Side-chain substitutions in a minibinder against a Pseudomonas histidine kinase

The target is a Pseudomonas histidine kinase, or possibly one domain of it: MHQFQVLIHQPRPFHQIVLHQAFNAQGVYSVRLTEDMPGTLACLNQERPVDVLVLDHDMPISSAQSLFRHLATEGAAQALLFVGQGKGNGPDLAREARKLGLWVLDELPWPMSTVALGKALGRLPAPIG

The starting design is a 63-residue minibinder: ENYLYVFKLVINGKIFTILVAFDGENYRVTLYDKDGKILKTAIDKDMDAAFKIVFSEMIRLAQ

Modelled complex:
Amino acid sequence: MHQFQVLIHQPRPFHQIVLHQAFNAQGVYSVRLTEDMPGTLACLNQERPVDVLVLDHDMPISSAQSLFRHLATEGAAQALLFVGQGKGNGPDLAREARKLGLWVLDELPWPMSTVALGKALGRLPAPIG
Amino acid sequence: ENYLYVFKLVINGKIFTILVAFDGENYRVTLYDKDGKILKTAIDKDMDAAFKIVFSEMIRLAQ
């Protein structure tokens, strides 16, 4: 688990900390955090791979669509994990990502379950050396 | 004061603990190192504002 590379895009500090601790509880310690789209894109443009990009399920659709097109073109992240409520009257960000061929690993609600996170991470292939 | 949350985090191999307390009016967010030394404290009516201050310091110290 400590071999997985995780990038978290989350604007709220409380959620950043909860997510970081949850990944640490799964033995994942290579965790980067960003709070805005420029920071997320900067991290994705680095040479370090991203196995899981964690996204706020309630982020603005225009920002999400721009990010998804970048990911689809560049292949900068292997899988997406959405955390948040997501549904309701707003757009379905996970569906939008899937339309572009991106792998949506899971969609987890708040409050987030560390057991559910562990199950989602279990769907990933083992990192190759 | 009531203690609401305790978080334990590992960032760049360094261990941090964050305690969140509420006194009925303000949140107090305190950052500790692995040995329990206070590294930063922030107080605010808005919990996320206090968190942001402590989080920024934790990231700076982890580098």
């Amino acid at each position: 688990m400590h071999q997985f590379q995780v990038l978290i895009h989350q604007p709220r500090p409380f959620h950043q900390i909860v997510l970081h601790q949850a990944f640490n509880a799964q033995g994942v310690y290579s965790v980067r955090l960003t709070e805005d789209m420029p920071g997320t894109l900067a991290c994705l443009n680095q040479e370090r791979p991203v196995d899981v990009l964690v996204l706020d399920h309630d982020m603005p659709i225009s920002s999400a669509q721009s990010l998804f097109r970048h990911l689809a073109t560049e292949g900068a992240a292997q899988a997406l994990l959405f955390v948040g409520q997501g549904k309701g009257n707003g757009p379905d960000l996970a569906r939008e990502a899937r339309k572009l061929g991106l792998w949506v690993l899971d969609e987890l609600p708040w409050p987030m379950s560390t057991v559910a996170l562990g199950k989602a991470l279990g769907r990933l292939p083992a990192p190759i050396g | 004061e009531n203690y609401l949350y305790v978080f334990k985090l590992v960032i760049n191999g360094k261990i941090f603990t964050i305690l969140v307390a509420f006194d009925g009016e303000n949140y107090r967010v305190t950052l500790y190192d692995k040995d329990g030394k206070i590294l930063k404290t922030a107080i605010d009516k808005d919990m996320d504002a206090a968190f942001k201050i402590v989080f920024s310091e934790m990231i700076r110290l982890a580098q």

The site centers on a target helix carrying Pro13, Phe14, Ile17, Val18, His20, Gln21 and Asn24, with Arg12 and Tyr29 in nearby loops and Leu33 on a strand. The binder meets it with its first strand, through Tyr5 and the run from Phe7 to Ile11, and with its helix, through Met47, Asp48, Phe51 and Phe55.

Nothing here is measured in a lab: every structure and every outcome is a computed prediction. Each mutant is made from the best design so far, called the working design, and is compared with it.

1. The V10K mutant is predicted to bind less strongly than the working design. Binder Val10, on the first strand, rests against target Tyr29 and makes backbone hydrogen bonds to target His20 and Asn24. With lysine there, the model cannot place the binder reliably. A long, charged side chain is probably a poor replacement for a compact one that favors a strand.

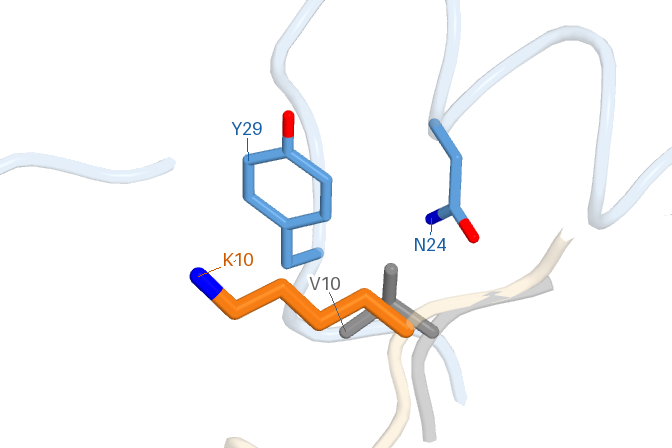
V10K near target Asn24 and Tyr29, with the old side chain in gray, the new one in orange and target residues in blue. Only one of the repeated predictions is pictured each time, with dashes for its possible hydrogen bonds; the text counts only contacts that most of the models share.

2. Against the working design, V10I roughly ties on predicted affinity. Isoleucine keeps the contact with target Tyr29 and the backbone hydrogen bond to Asn24, but loses the one to His20. Elsewhere, binder Lys52 gains a salt bridge to Glu35 in a target loop. Isoleucine branches at the beta carbon as valine does, which may explain the tolerance. The working design keeps valine.

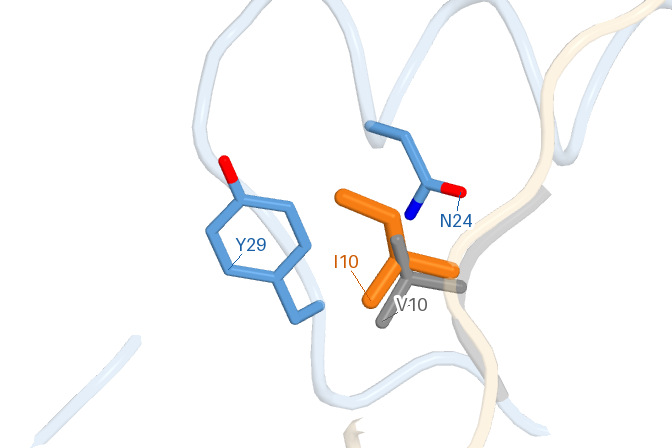
V10I beside target Asn24 and Tyr29.

3. For F55W, the model expects binding to fall. Phe55 reaches from the binder helix to target Ile17 and Leu33, whereas the tryptophan mutant has no dependable bound structure. The larger double ring may not fit against this hydrophobic patch.

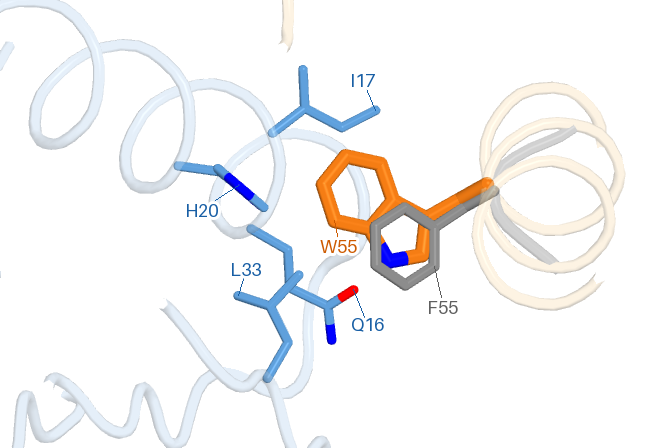
F55W overlaid on the earlier design's pose, with target Gln16, Ile17, His20 and Leu33.

4. Swapped into the working design, V10L impairs predicted binding. The docking becomes uncertain, so valine's contacts with target His20, Asn24 and Tyr29 can no longer be traced. Leucine is hydrophobic like isoleucine, but it shares lysine's lack of a beta branch. Together, the three substitutions suggest that shape close to the backbone matters here.

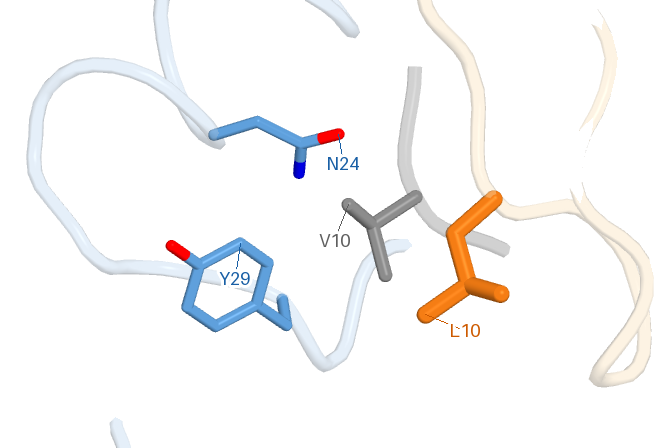
V10L beside target Asn24 and Tyr29.

5. Introduced together, F7M and V10I are a setback for modelled binding. Phe7, on the binder's first strand, normally lies against target Phe14, Ile17, Val18 and Gln21, and the double mutant has no clear placement. Since V10I alone is about neutral, suspicion falls on the loss of the aromatic ring.

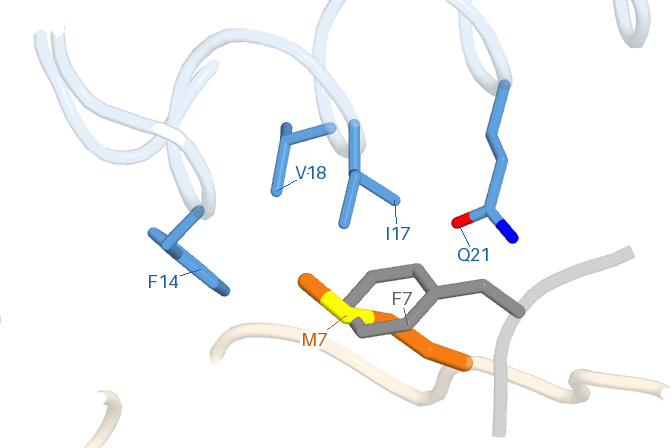
The F7M substitution of the double mutant, with target Phe14, Ile17, Val18 and Gln21.

6. On its own, F7M reduces predicted binding. The model again fails to settle on a complex, so this substitution is enough to do harm without V10I. Methionine is nonpolar, but its thin, flexible chain probably cannot cover the target helix from Phe14 to Gln21 as a broad, rigid ring does.

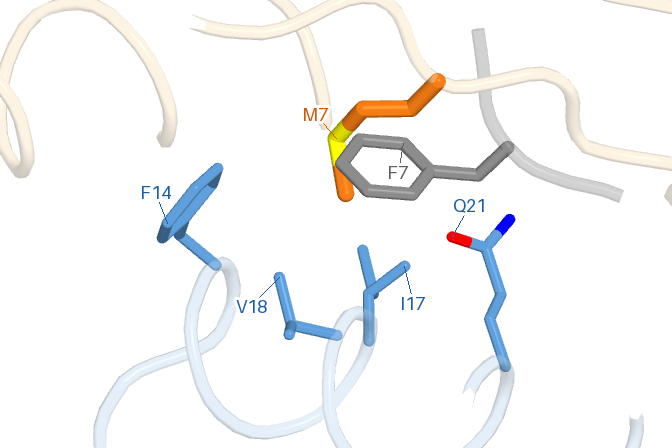
F7M among target Phe14, Ile17, Val18 and Gln21.

7. The mutant carrying L9F and V10I is expected to bind less strongly than the working design. Binder Leu9, on the first strand, sits among target Ile17, His20 and Gln21, and the mutant's contacts are too uncertain to read. Phenylalanine may be the wrong shape for that space, although L9F is not tested alone.

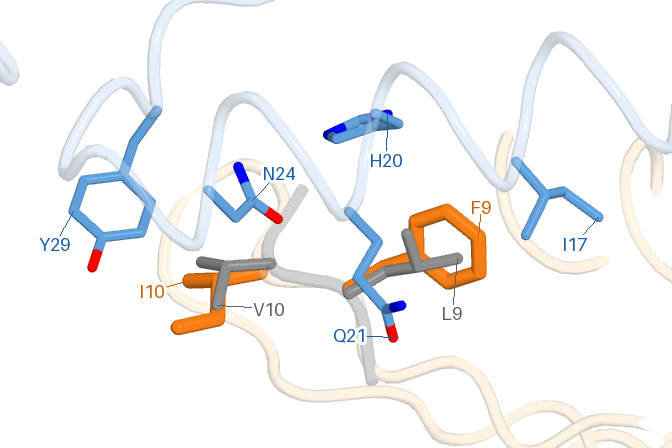
L9F and V10I overlaid on the earlier design's pose, with target Ile17, His20, Gln21, Asn24 and Tyr29.

8. Against the working design, D48I loses on computed affinity. Asp48, in the binder helix, touches target Arg12 and Pro13, forms a salt bridge with that arginine and hydrogen bonds to the backbone of target Phe14. An isoleucine side chain can make neither polar interaction, which plausibly explains why no convincing complex emerges.

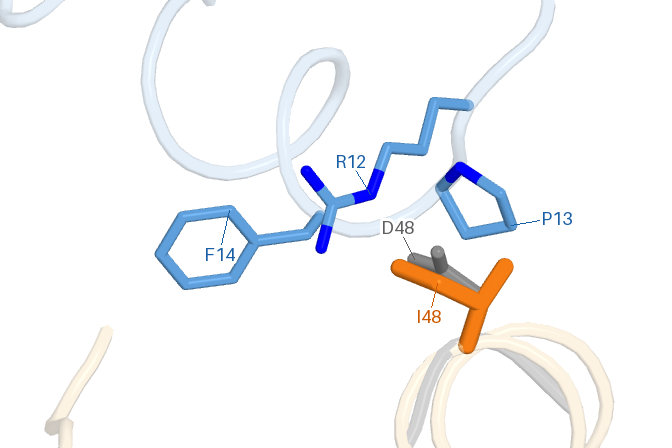
D48I overlaid on the earlier design's pose, with target Arg12, Pro13 and Phe14.

9. For D48Y, the model expects binding to drop. The binder's position is again unresolved. Tyrosine can form hydrogen bonds, but it has no negative charge for target Arg12, and its hydroxyl probably lies too far out to take over aspartate's bond to the target backbone at Phe14.

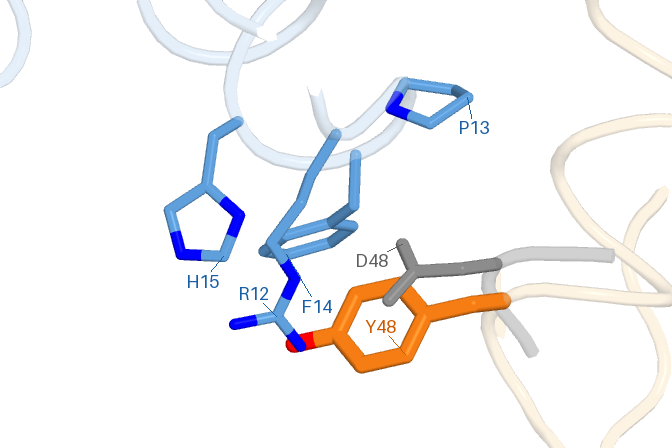
D48Y beside target Arg12, Pro13, Phe14 and His15.

10. Placed in the working design, K8L weakens predicted binding. Binder Lys8, on the first strand, contributes a backbone hydrogen bond to target Gln21, and the mutant cannot be docked with confidence. Leucine has the same backbone atoms to offer, so the contacts do not explain this result.

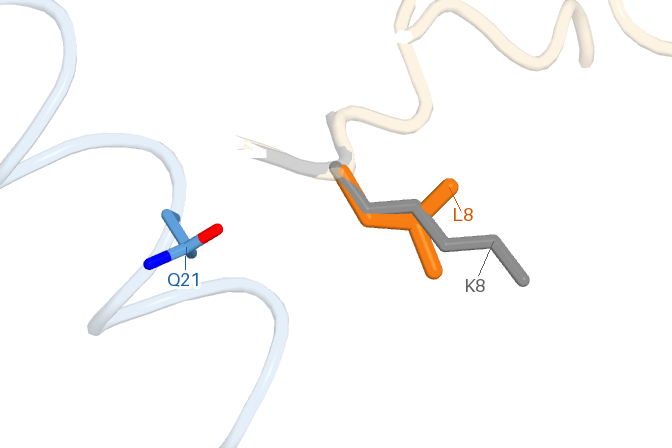
K8L overlaid on the earlier design's pose, with target Gln21.

11. The pair K8A and L9M is a predicted setback for binding. The original residues supply a backbone hydrogen bond to target Gln21 and packing against target Ile17, His20 and Gln21. The mutant yields no trustworthy interface to compare, and either substitution, or both, could be responsible.

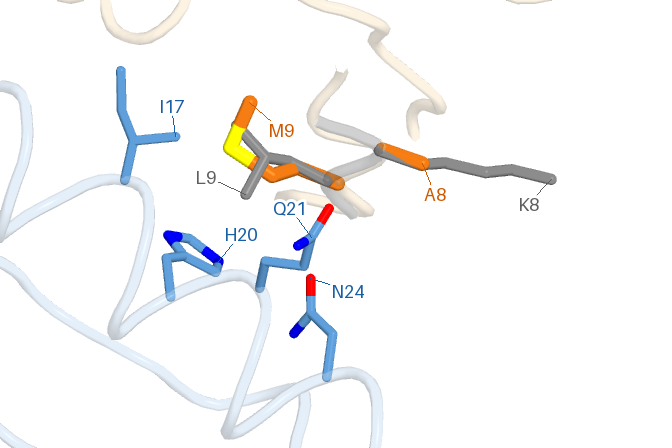
K8A and L9M overlaid on the earlier design's pose, with target Ile17, His20, Gln21 and Asn24.

12. In this binder, L9H lowers expected binding. Leucine's nonpolar contact with target Ile17, His20 and Gln21 gives way to an ill-defined complex. Histidine, phenylalanine and methionine have now all appeared here in weaker-ranked mutants, which suggests a preference for leucine's branched aliphatic shape, though only histidine is tested alone.

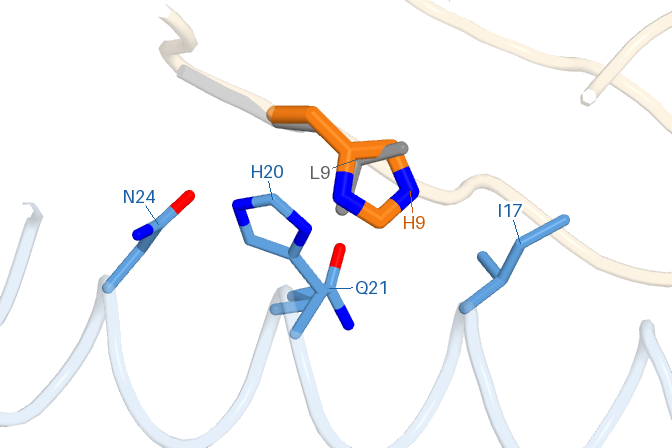
L9H overlaid on the earlier design's pose, with target Ile17, His20, Gln21 and Asn24.

13. The F51K mutant is modelled as binding less strongly than the working design, which is still the starting sequence. Phe51, in the binder helix, leans on target Phe14 and Ile17, while lysine leaves the binding mode in doubt. Burying a charge against these nonpolar residues is likely to be costly.

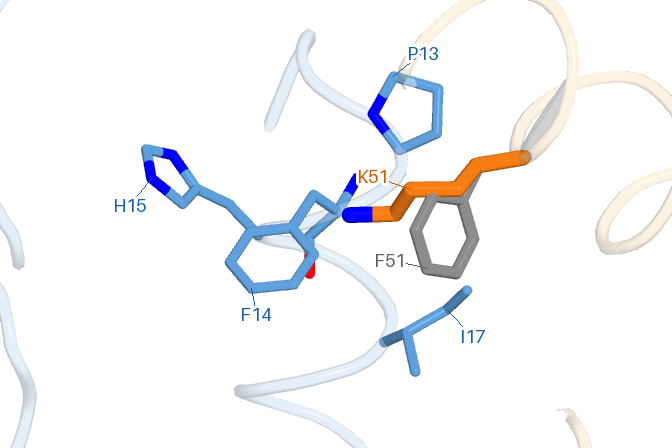
F51K overlaid on the earlier design's pose, with target Pro13, Phe14, His15 and Ile17.

14. Against the working design, I59F wins on predicted affinity. Ile59, in the binder helix, has no consistent contact with the target, but phenylalanine reaches target Leu33. Binder Ile18, on the second strand, also meets target Ile17, and binder Lys52 forms a salt bridge with target Glu35. The longer side chain seems to extend the hydrophobic interface. I59F is carried forward.

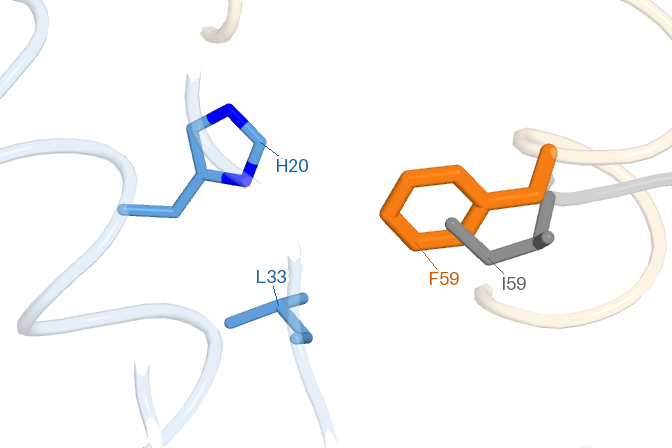
I59F near target His20 and Leu33.

15. For D48F with F51Y, the model expects binding to fall sharply. No reliable complex remains. The first substitution removes the carboxylate that engages target Arg12 and the Phe14 backbone, and the second adds a hydroxyl to a ring lying against target Phe14 and Ile17. Earlier results make the loss of binder Asp48 a likely contributor, but this mutant cannot separate the two.

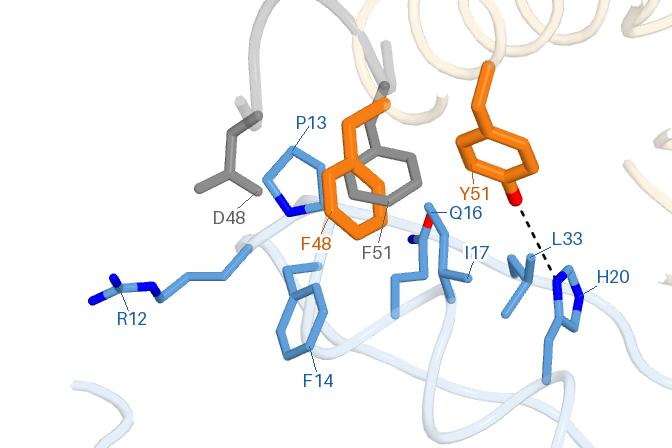
D48F and F51Y with target Arg12, Pro13, Phe14, Gln16, Ile17, His20 and Leu33.

16. Swapped into the working design, F51S greatly boosts predicted binding. Serine keeps the contact with target Phe14 and trades target Ile17 for Pro13. Along the binder helix, Lys52 now touches target Pro13 and Phe55 touches target His20. On the binder strand, Lys8 loses its backbone bond to target Gln21 and Leu9 loses contact with target Ile17. A small, uncharged residue may let the helix settle in a way that phenylalanine, tyrosine and lysine do not. F51S joins the working design.

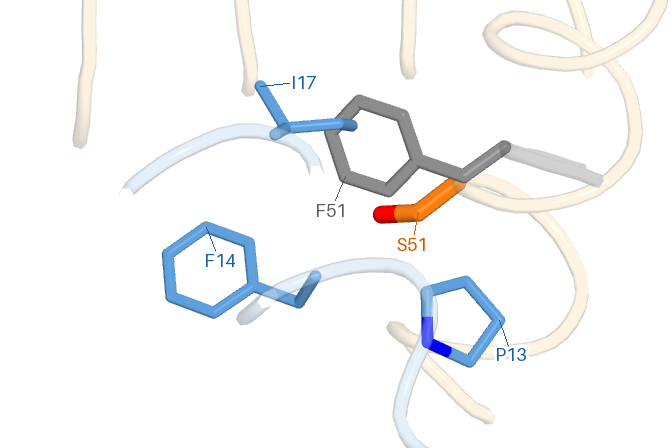
F51S beside target Pro13, Phe14 and Ile17.

17. Introduced together, I11E and F55Y are an improvement for predicted binding. Binder Glu11, on the first strand, touches target His20 just as isoleucine does. Binder Tyr55 keeps the ring's contacts with target Gln16, Ile17, His20 and Leu33 and adds a hydrogen bond to His20. Binder Val10 regains a backbone bond to that histidine, while binder Phe59 loses touch with target Leu33. The new hydroxyl is an appealing explanation, but neither substitution is tested alone. Both are carried forward.

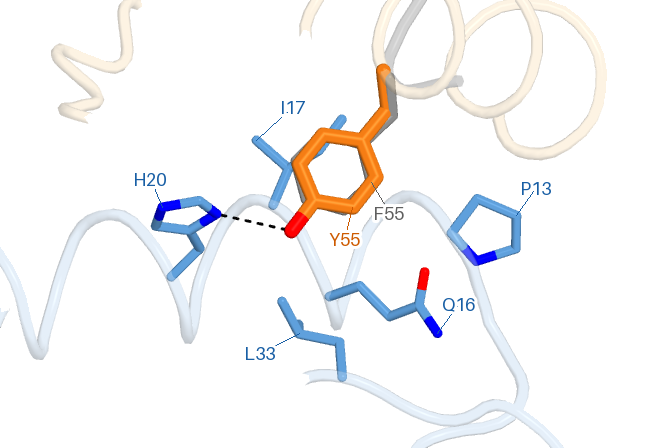
F55Y among target Pro13, Gln16, Ile17, His20 and Leu33.

18. In this binder, D48F greatly reduces predicted binding. Phenylalanine touches only target Phe14, giving up the salt bridge to Arg12, the packing against Arg12 and Pro13, and the hydrogen bond to the target backbone. Binder Ser51 also loses target Pro13, although binder Lys8 recovers its backbone bond to target Gln21. Nonpolar contact apparently cannot replace aspartate's polar interactions, and Asp48 stays.

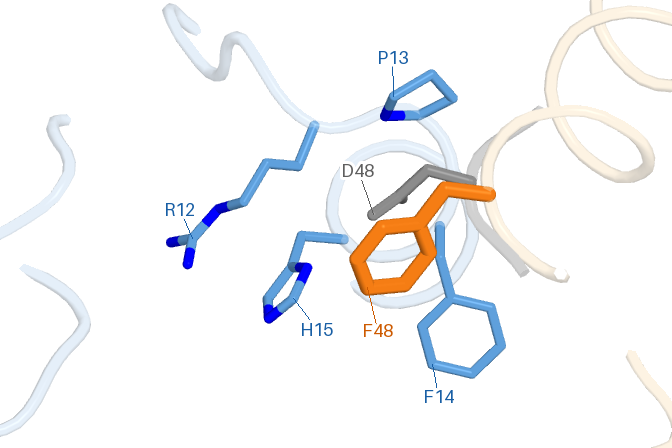
D48F beside target Arg12, Pro13, Phe14 and His15.

The best design overall is mutant 17, which carries I11E, F51S, F55Y and I59F. Its predicted binding is far better than that of the start, and its interface is modelled with confidence.

Its sequence is: ENYLYVFKLVENGKIFTILVAFDGENYRVTLYDKDGKILKTAIDKDMDAASKIVYSEMFRLAQ

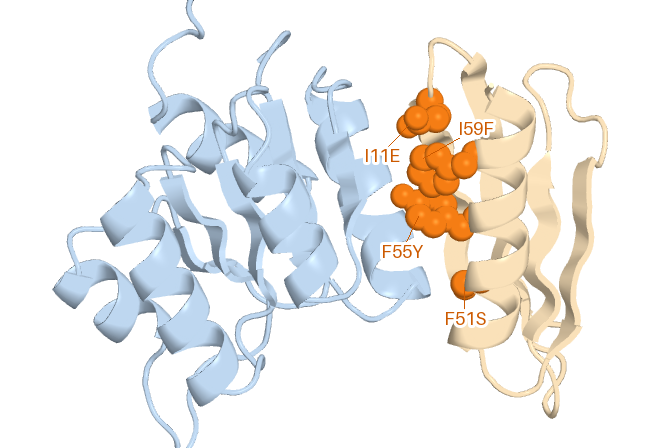
The final complex, with the target in pale blue, the binder in pale orange and the side chains that differ from the start as orange spheres.

The predictions favor a binder that holds the target helix with both a strand and a helix. On the binder strand, they favor an aromatic Phe7 across target Phe14, Ile17, Val18 and Gln21, leucine at position 9, and a beta-branched valine or isoleucine at position 10 beside target Tyr29. Binder Tyr5 and Met47 add packing around target Phe14, and binder Ile18 meets target Ile17, though none of these three is varied.

On the binder helix, the predictions favor Asp48 for target Arg12 and the Phe14 backbone, and a small serine at position 51 beside target Pro13. Binder Lys52, also never varied, pairs with target Glu35. Binder Tyr55 and Glu11 are favored as a pair around target His20. Phenylalanine at binder position 59 helps when introduced, although its direct contact does not persist.

The changes they disfavor are replacing Asp48 with a bulky uncharged residue, and placing methionine at position 7, leucine at 8, histidine at 9, lysine or leucine at 10, lysine at 51 or tryptophan at 55. Extra bulk is no dependable route to better predicted binding at this site, where the largest gain comes from making an interface side chain smaller.